# A nanobody against an anti-sigma factor antagonist

We started with a 116-residue nanobody set against a largely helical face of its target, an anti-sigma factor antagonist from Campylobacterota.

The target sequence, possibly one domain of the protein: MSISTTDLKKSKKITLLVQKFDVSNMQEIKQKINKEIKSKNSDIVIDLSFVSFLDSSGLSVLIATFKQLNAKKKKLQLCGLQEQPLELLKITQLHKIFTVINDCNSVQ

The starting nanobody: QVQLVESGGGLVQPRGSLRLSCAASGFTSSPLAMSWYRQAPGKEREMVSTIIDEGDFTNYSDSVKGRFTISRDNAKNTVYLHMNSLKPEDTAVYYCNALQGSLRPWGQGTQVTVSS

Folding the sequences together gives this model.
Amino acid sequence: MSISTTDLKKSKKITLLVQKFDVSNMQEIKQKINKEIKSKNSDIVIDLSFVSFLDSSGLSVLIATFKQLNAKKKKLQLCGLQEQPLELLKITQLHKIFTVINDCNSVQ
Amino acid sequence: QVQLVESGGGLVQPRGSLRLSCAASGFTSSPLAMSWYRQAPGKEREMVSTIIDEGDFTNYSDSVKGRFTISRDNAKNTVYLHMNSLKPEDTAVYYCNALQGSLRPWGQGTQVTVSS
């Protein structure tokens, strides 16, 4: 199982249950995220607490999710970023675009 | 092999304009992100601008906002930096960088000199 979902008061939290988010699993995760977005019109939080490695393929899924939610006037938040995934966001300047929350337990 | 080749640098007068080009080759698909960095003598390399995807997201350092424009032609695998209203402070070697997978290849750089 590559994702787990939790309904919150204002949003749906999608937890990635992988240690590496890369080319090997990005298509599966993308399809599952798209299914969750279609099933509910809500803001989305992606919990990356288990993800220790992120490459450009995994990052492209996050970008695609952001664009899809923006088209529906919904927001994307990221939480639980570890050191390497956070550094990738900084290198690409996407930390200025994504809303990053340190504590996944503080999201609503 | 993956290569980034910058061109378009040179000597220009203040308030002048230049267009830098970065030609990418050897990629199996377009890189997710391409960036311009610059390094002036005695200073650290700094980000100038980044373009992501088909140009949906662009970012600029505060020092170049409103004067520089980044653009990308994915058919040519080329990224451009249009520099207007150039100042002596813009004098630097400008480097192109790309993100593909976990790799961040760099170009060799192109010198831009704005006369004082």

All structures here were predicted, and all verdicts on binding were computed from them rather than measured. Numbering runs sequentially along each chain, without an antibody scheme.

In CDR1, the nanobody's L32 lay against target S56, L59 and I63. In CDR2, D53 and D56 formed salt bridges with target K67, F57 covered I63, F66, K67 and I97, and T50, I52 and N59 met T92, L94 and Q93, respectively. Framework M47 also reached Q93. In CDR3, L99 rested on target S56 and L88, G101 hydrogen-bonded to S56, and R104 leaned on I91.

A script chose the changes, each time altering the best design so far, which I'll call the working design. Changes always refer to nanobody residues.

## The loops around target T92 and S56

We began with A33->S/T50->I/S102->Y, one change in each CDR. A33 had grazed target T92, T50 had rested against it, and S102 had brushed F53 and D55. The predicted interface was better than the starting one, and this became the working design.

S33 still only grazed T92, but I50 reached both T92 and Q93, and Y102 lay on target F53. Meanwhile, F57 lost contact with target K67, and N59 with Q93. Extra nonpolar contact may have helped, though no single change can take the credit.

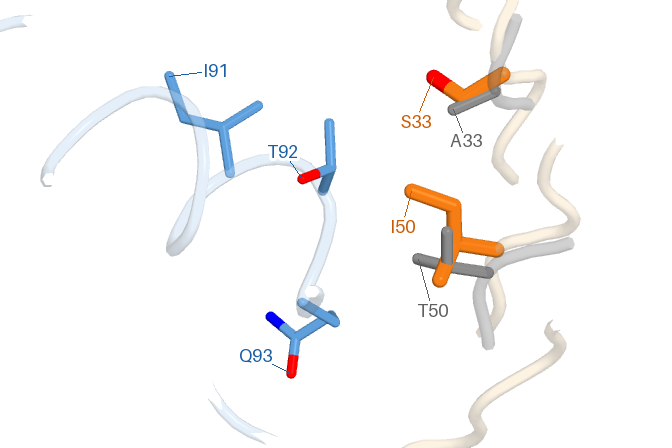
T50->I and A33->S near target I91, T92 and Q93, with old side chains in gray, new ones in orange and target residues in blue. Here and below, any dashes link polar atoms that lie close in one sampled model; the description keeps to bonds found in a majority of the models.

Next came G101->K, at the CDR3 glycine whose backbone hydrogen-bonded to target S56. The prediction was strongly unfavorable. Lysine kept those bonds, so the contacts don't explain the drop. Perhaps a side chain crowded this close approach, or the loop needed a backbone shape that comes easily only to glycine.

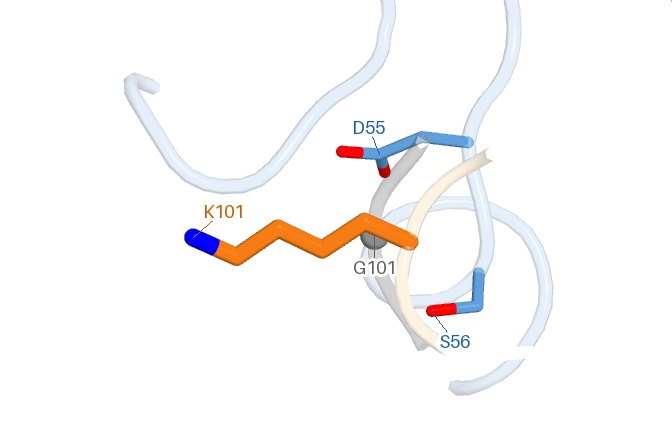
G101->K beside target D55 and S56.

G101->A put just a methyl group on that same hydrogen-bonding residue. This mutant was expected to fall short of the working design in binding. The bonds to target S56 survived again, and the penalty was smaller than with lysine. I'd infer that even a little bulk was unwelcome here.

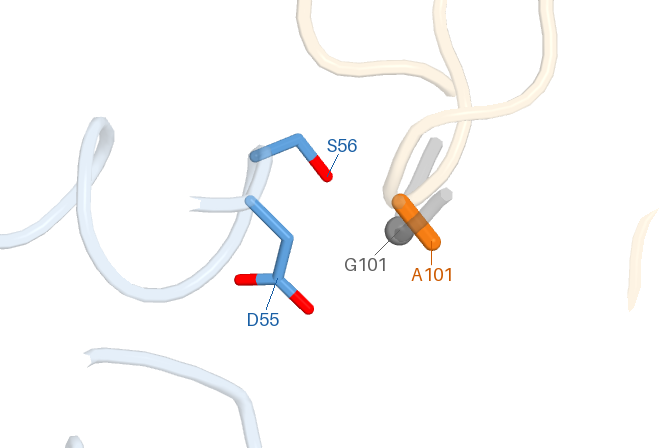
G101->A beside target D55 and S56.

## Along the target helix from S56 to K67

In the working design, L32 lay across target S56, L59, S60 and I63, I50 touched T92 and Q93, and D56 leaned on K67 and paired with its charge. We tried L32->E/I50->V/D56->N. The computed interface was far worse, and the mutant had no reliable placement on the target. A charge against a nonpolar patch, a shorter side chain and a neutralized acid were all possible causes, and we couldn't separate them.

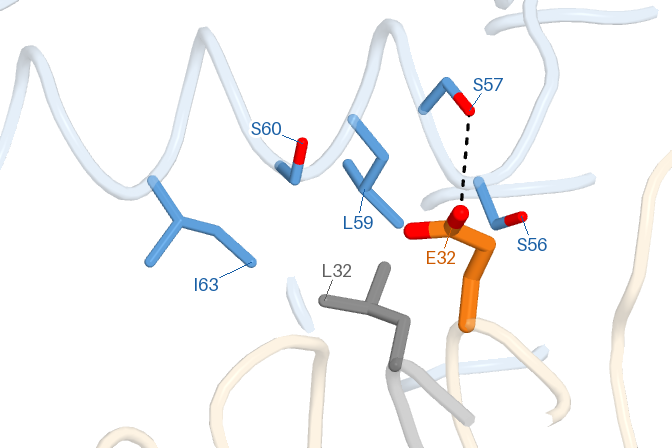
L32->E near target S56, L59, S60 and I63.

D53->E lengthened a CDR2 acid that formed a salt bridge with target K67. The predicted effect was favorable, and we carried it forward. Glutamate made the same bridge, so the contacts alone don't account for the gain. Its extra methylene may have let the charges meet more comfortably.

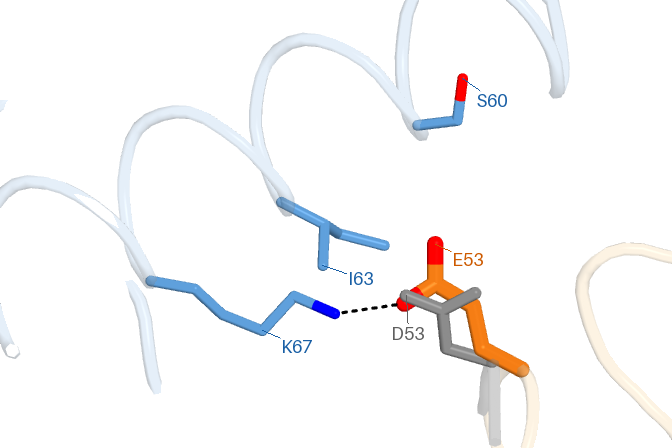
D53->E with target S60, I63 and K67.

E53->R then reversed the charge on that partner of target K67. The mutant was expected to bind less well than the working design. Arginine put a positive charge close to the lysine, so attraction presumably gave way to repulsion, which added contact between nanobody D56 and K67 did not offset.

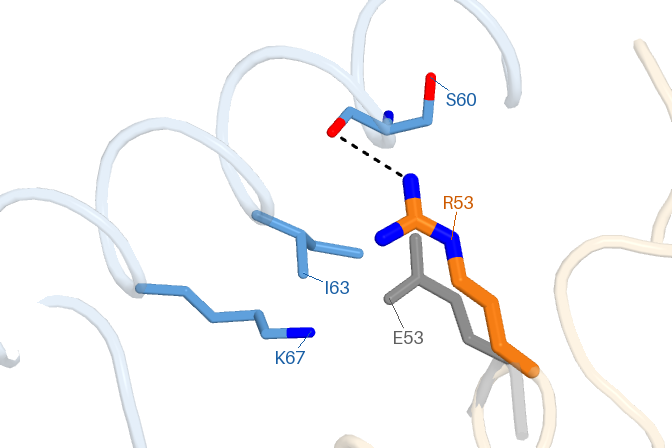
E53->R with target S60, I63 and K67.

Over in CDR3, Q100->V replaced a glutamine that only skimmed target S56. The predicted interface was about equal to that of the working design, which we kept. Valine made just as little contact, suggesting that this side chain contributed little.

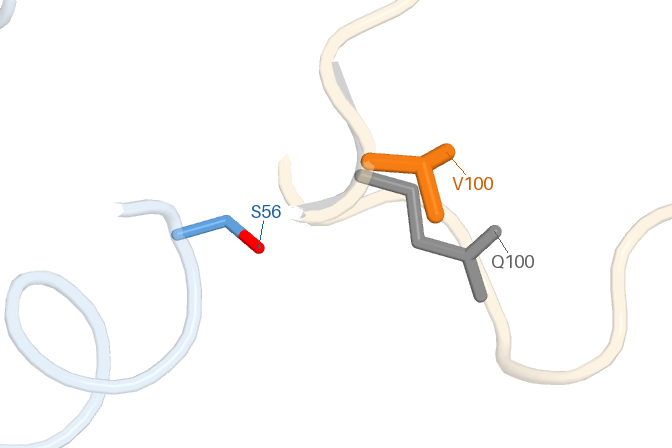
Q100->V next to target S56.

L32->Y put an aromatic ring in place of the leucine covering target S56, L59, S60 and I63. The computed result was highly unfavorable, with no trustworthy arrangement of the complex. This time the position had changed alone. Together with the earlier glutamate mutant, it suggested a snug site suited to a moderately sized nonpolar side chain.

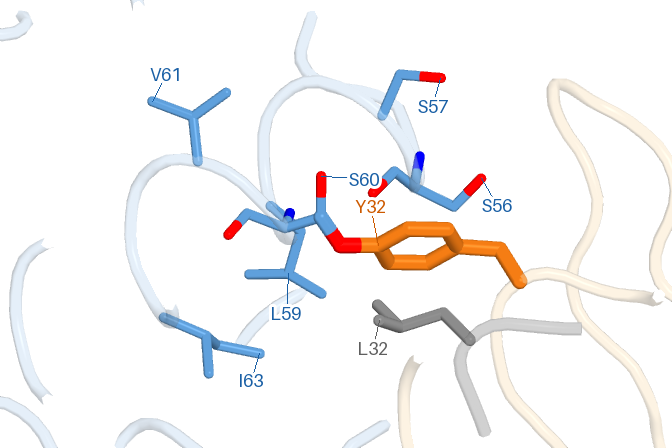
L32->Y along target S56, L59, S60, V61 and I63.

## Around target I91, T92 and K67

I50->T/G101->N/R104->W altered three contacts: I50 on target T92 and Q93, G101 bonded to S56, and R104 on I91. We got a mutant expected to trail the working design in binding.

T50 touched only Q93, N101 kept the backbone bonds, and W104 reached L88 as well as I91. Nanobody D56 and F57 also gained contact with K67, and N59 with Q93. Losing the glycine was a plausible cause, given the single changes there, but the effects of threonine and tryptophan remained unresolved.

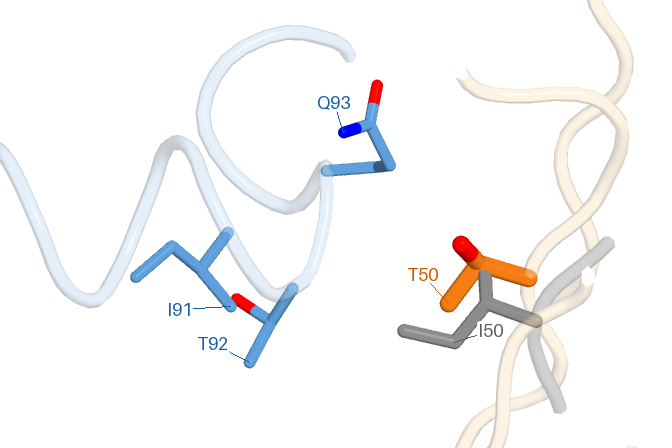
I50->T near target I91, T92 and Q93.

E53->M swapped the acid paired with target K67 for an uncharged chain of similar length. The modelled interface was worse than that of the working design. Methionine found no steady contact, and nanobody D56 lost its salt bridge too. Alongside aspartate and arginine, this pointed to negative charge as the main requirement, with length a refinement.

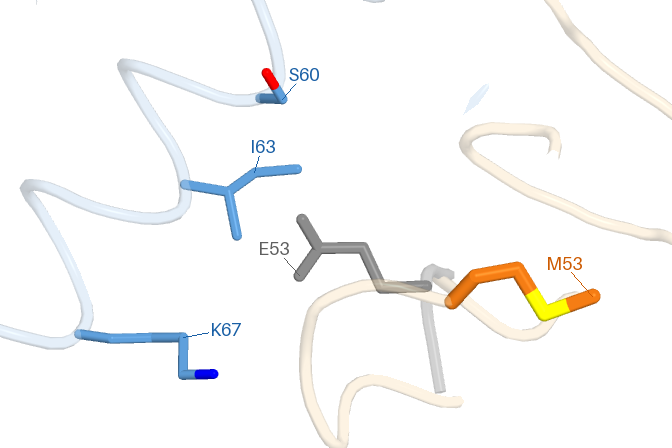
E53->M with target S60, I63 and K67.

Then came I50->F/G101->Q/Y102->F, where the old residues had met target T92 and Q93, S56, and F53, respectively. The prediction was sharply unfavorable, and the nanobody could not be placed with confidence. Glutamine at 101 fitted the pattern of trouble on replacing glycine, though a bulky ring at 50 or the lost hydroxyl at 102 might also have contributed.

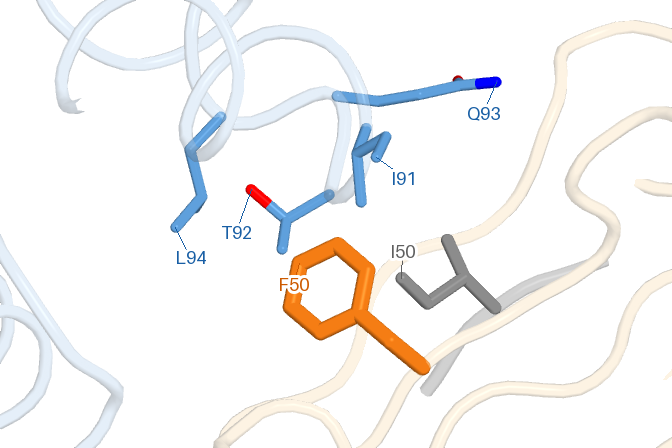
I50->F near target I91, T92, Q93 and L94.

S33->G removed a CDR1 side chain that just brushed target T92. The mutant was expected to fall below the working design in binding. Glycine made no lasting contact, while nanobody D56 gained some with K67. So faint a lost contact hardly explains the result; glycine may have loosened the loop beside L32.

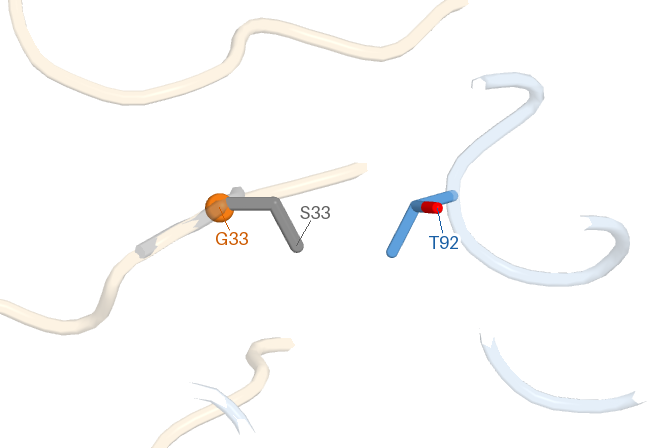
S33->G near target T92.

L99->I moved the branch point of the CDR3 side chain resting on target S56 and L88. The predicted interface was poorer than that of the working design. Isoleucine touched I91 instead. Nanobody L32 and F57 both lost target I63, and G101 lost its bond to the S56 backbone, although D56 gained contact with K67. Branching nearer the backbone seems to have shifted how the whole nanobody sat.

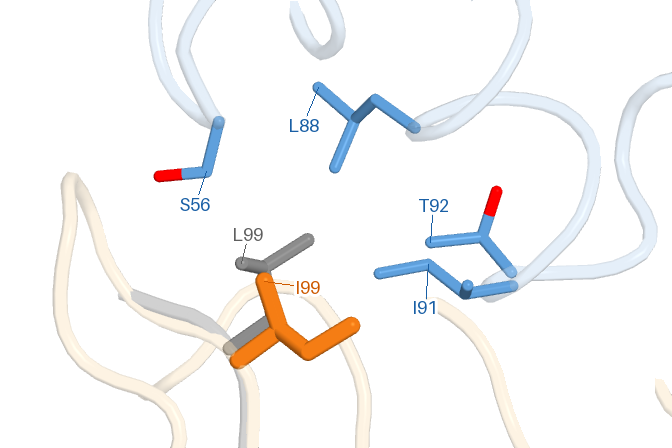
L99->I among target S56, L88, I91 and T92.

## The patches near target F66 and F53

D56->W put a large ring system in place of the other CDR2 acid bridging to target K67. The computed effect was favorable, and this became the working design.

The bridge was gone, but tryptophan spread over target I63, F66, K67, L94 and I97. Nanobody F57 gave up I63 and F66 and picked up Q93, to which N59 now hydrogen-bonded. Burying this largely hydrophobic patch probably outweighed the lost charge pair, especially with E53 still engaging K67.

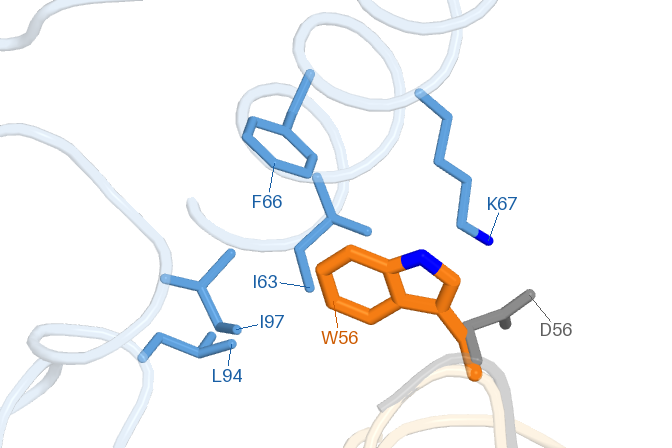
D56->W with target I63, F66, K67, L94 and I97.

Y102->D replaced the CDR3 ring lying on target F53 with a small acid. The mutant was expected to bind about as well as the working design, so tyrosine stayed. Aspartate only grazed target F53 and D55. Apparently the ring's contact was dispensable, a reason not to credit it for the gain in our opening triple mutant.

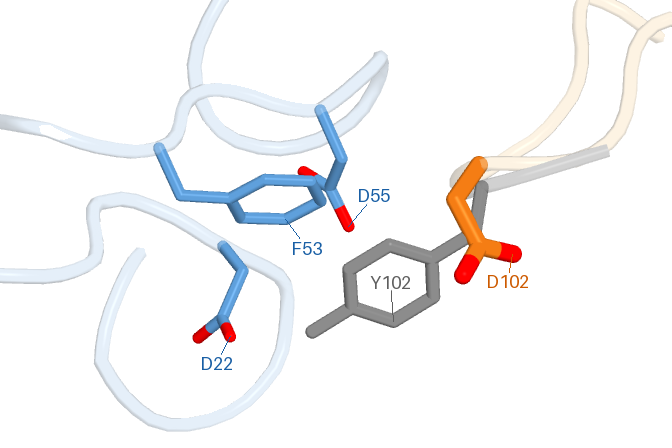
Y102->D near target D22, F53 and D55.

F57->I changed the CDR2 ring that now rested on target Q93 and I97. The predicted interface was essentially as good as before, and the working design stood. Isoleucine kept only I97, and N59 lost its hydrogen bond to Q93, while Y102 gained contact with target D22 and L54. With W56 covering the hydrophobic patch, a smaller nonpolar neighbor seemed sufficient.

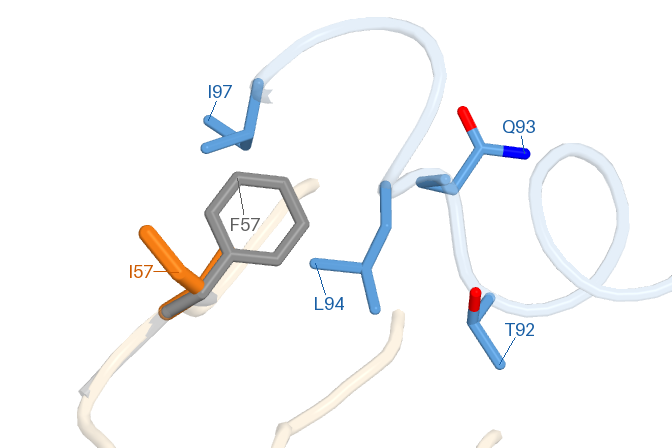
F57->I near target T92, Q93, L94 and I97.

## The whole interface

The best design carried A33->S/T50->I/D53->E/D56->W/S102->Y. Its interface was confidently modelled, and it was predicted to be far better than the start.

Its sequence: QVQLVESGGGLVQPRGSLRLSCAASGFTSSPLSMSWYRQAPGKEREMVSIIIEEGWFTNYSDSVKGRFTISRDNAKNTVYLHMNSLKPEDTAVYYCNALQGYLRPWGQGTQVTVSS

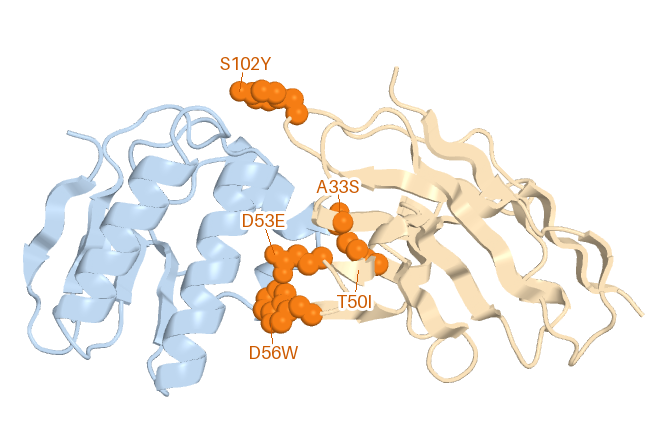
The final complex, with the target in pale blue, the nanobody in pale orange and side chains that differ from the start as orange spheres.

So what did this target want? The predictions favored a large aromatic at nanobody position 56, covering the patch around target I63, F66, L94 and I97, and an acid at 53, preferably glutamate, facing K67. They favored leucine at 32 against target L59 and I63, leucine at 99 against S56 and L88, and glycine at 101, its backbone bonded to S56. Isoleucine at 50 suited target T92 and Q93, though it was never tested alone. Positions 57, 100 and 102 each tolerated the one substitution tried there in isolation.

The predictions argued against a positive or uncharged residue at 53, tyrosine and probably a charge at 32, glycine at 33, isoleucine at 99, and any of the side chains tried at 101.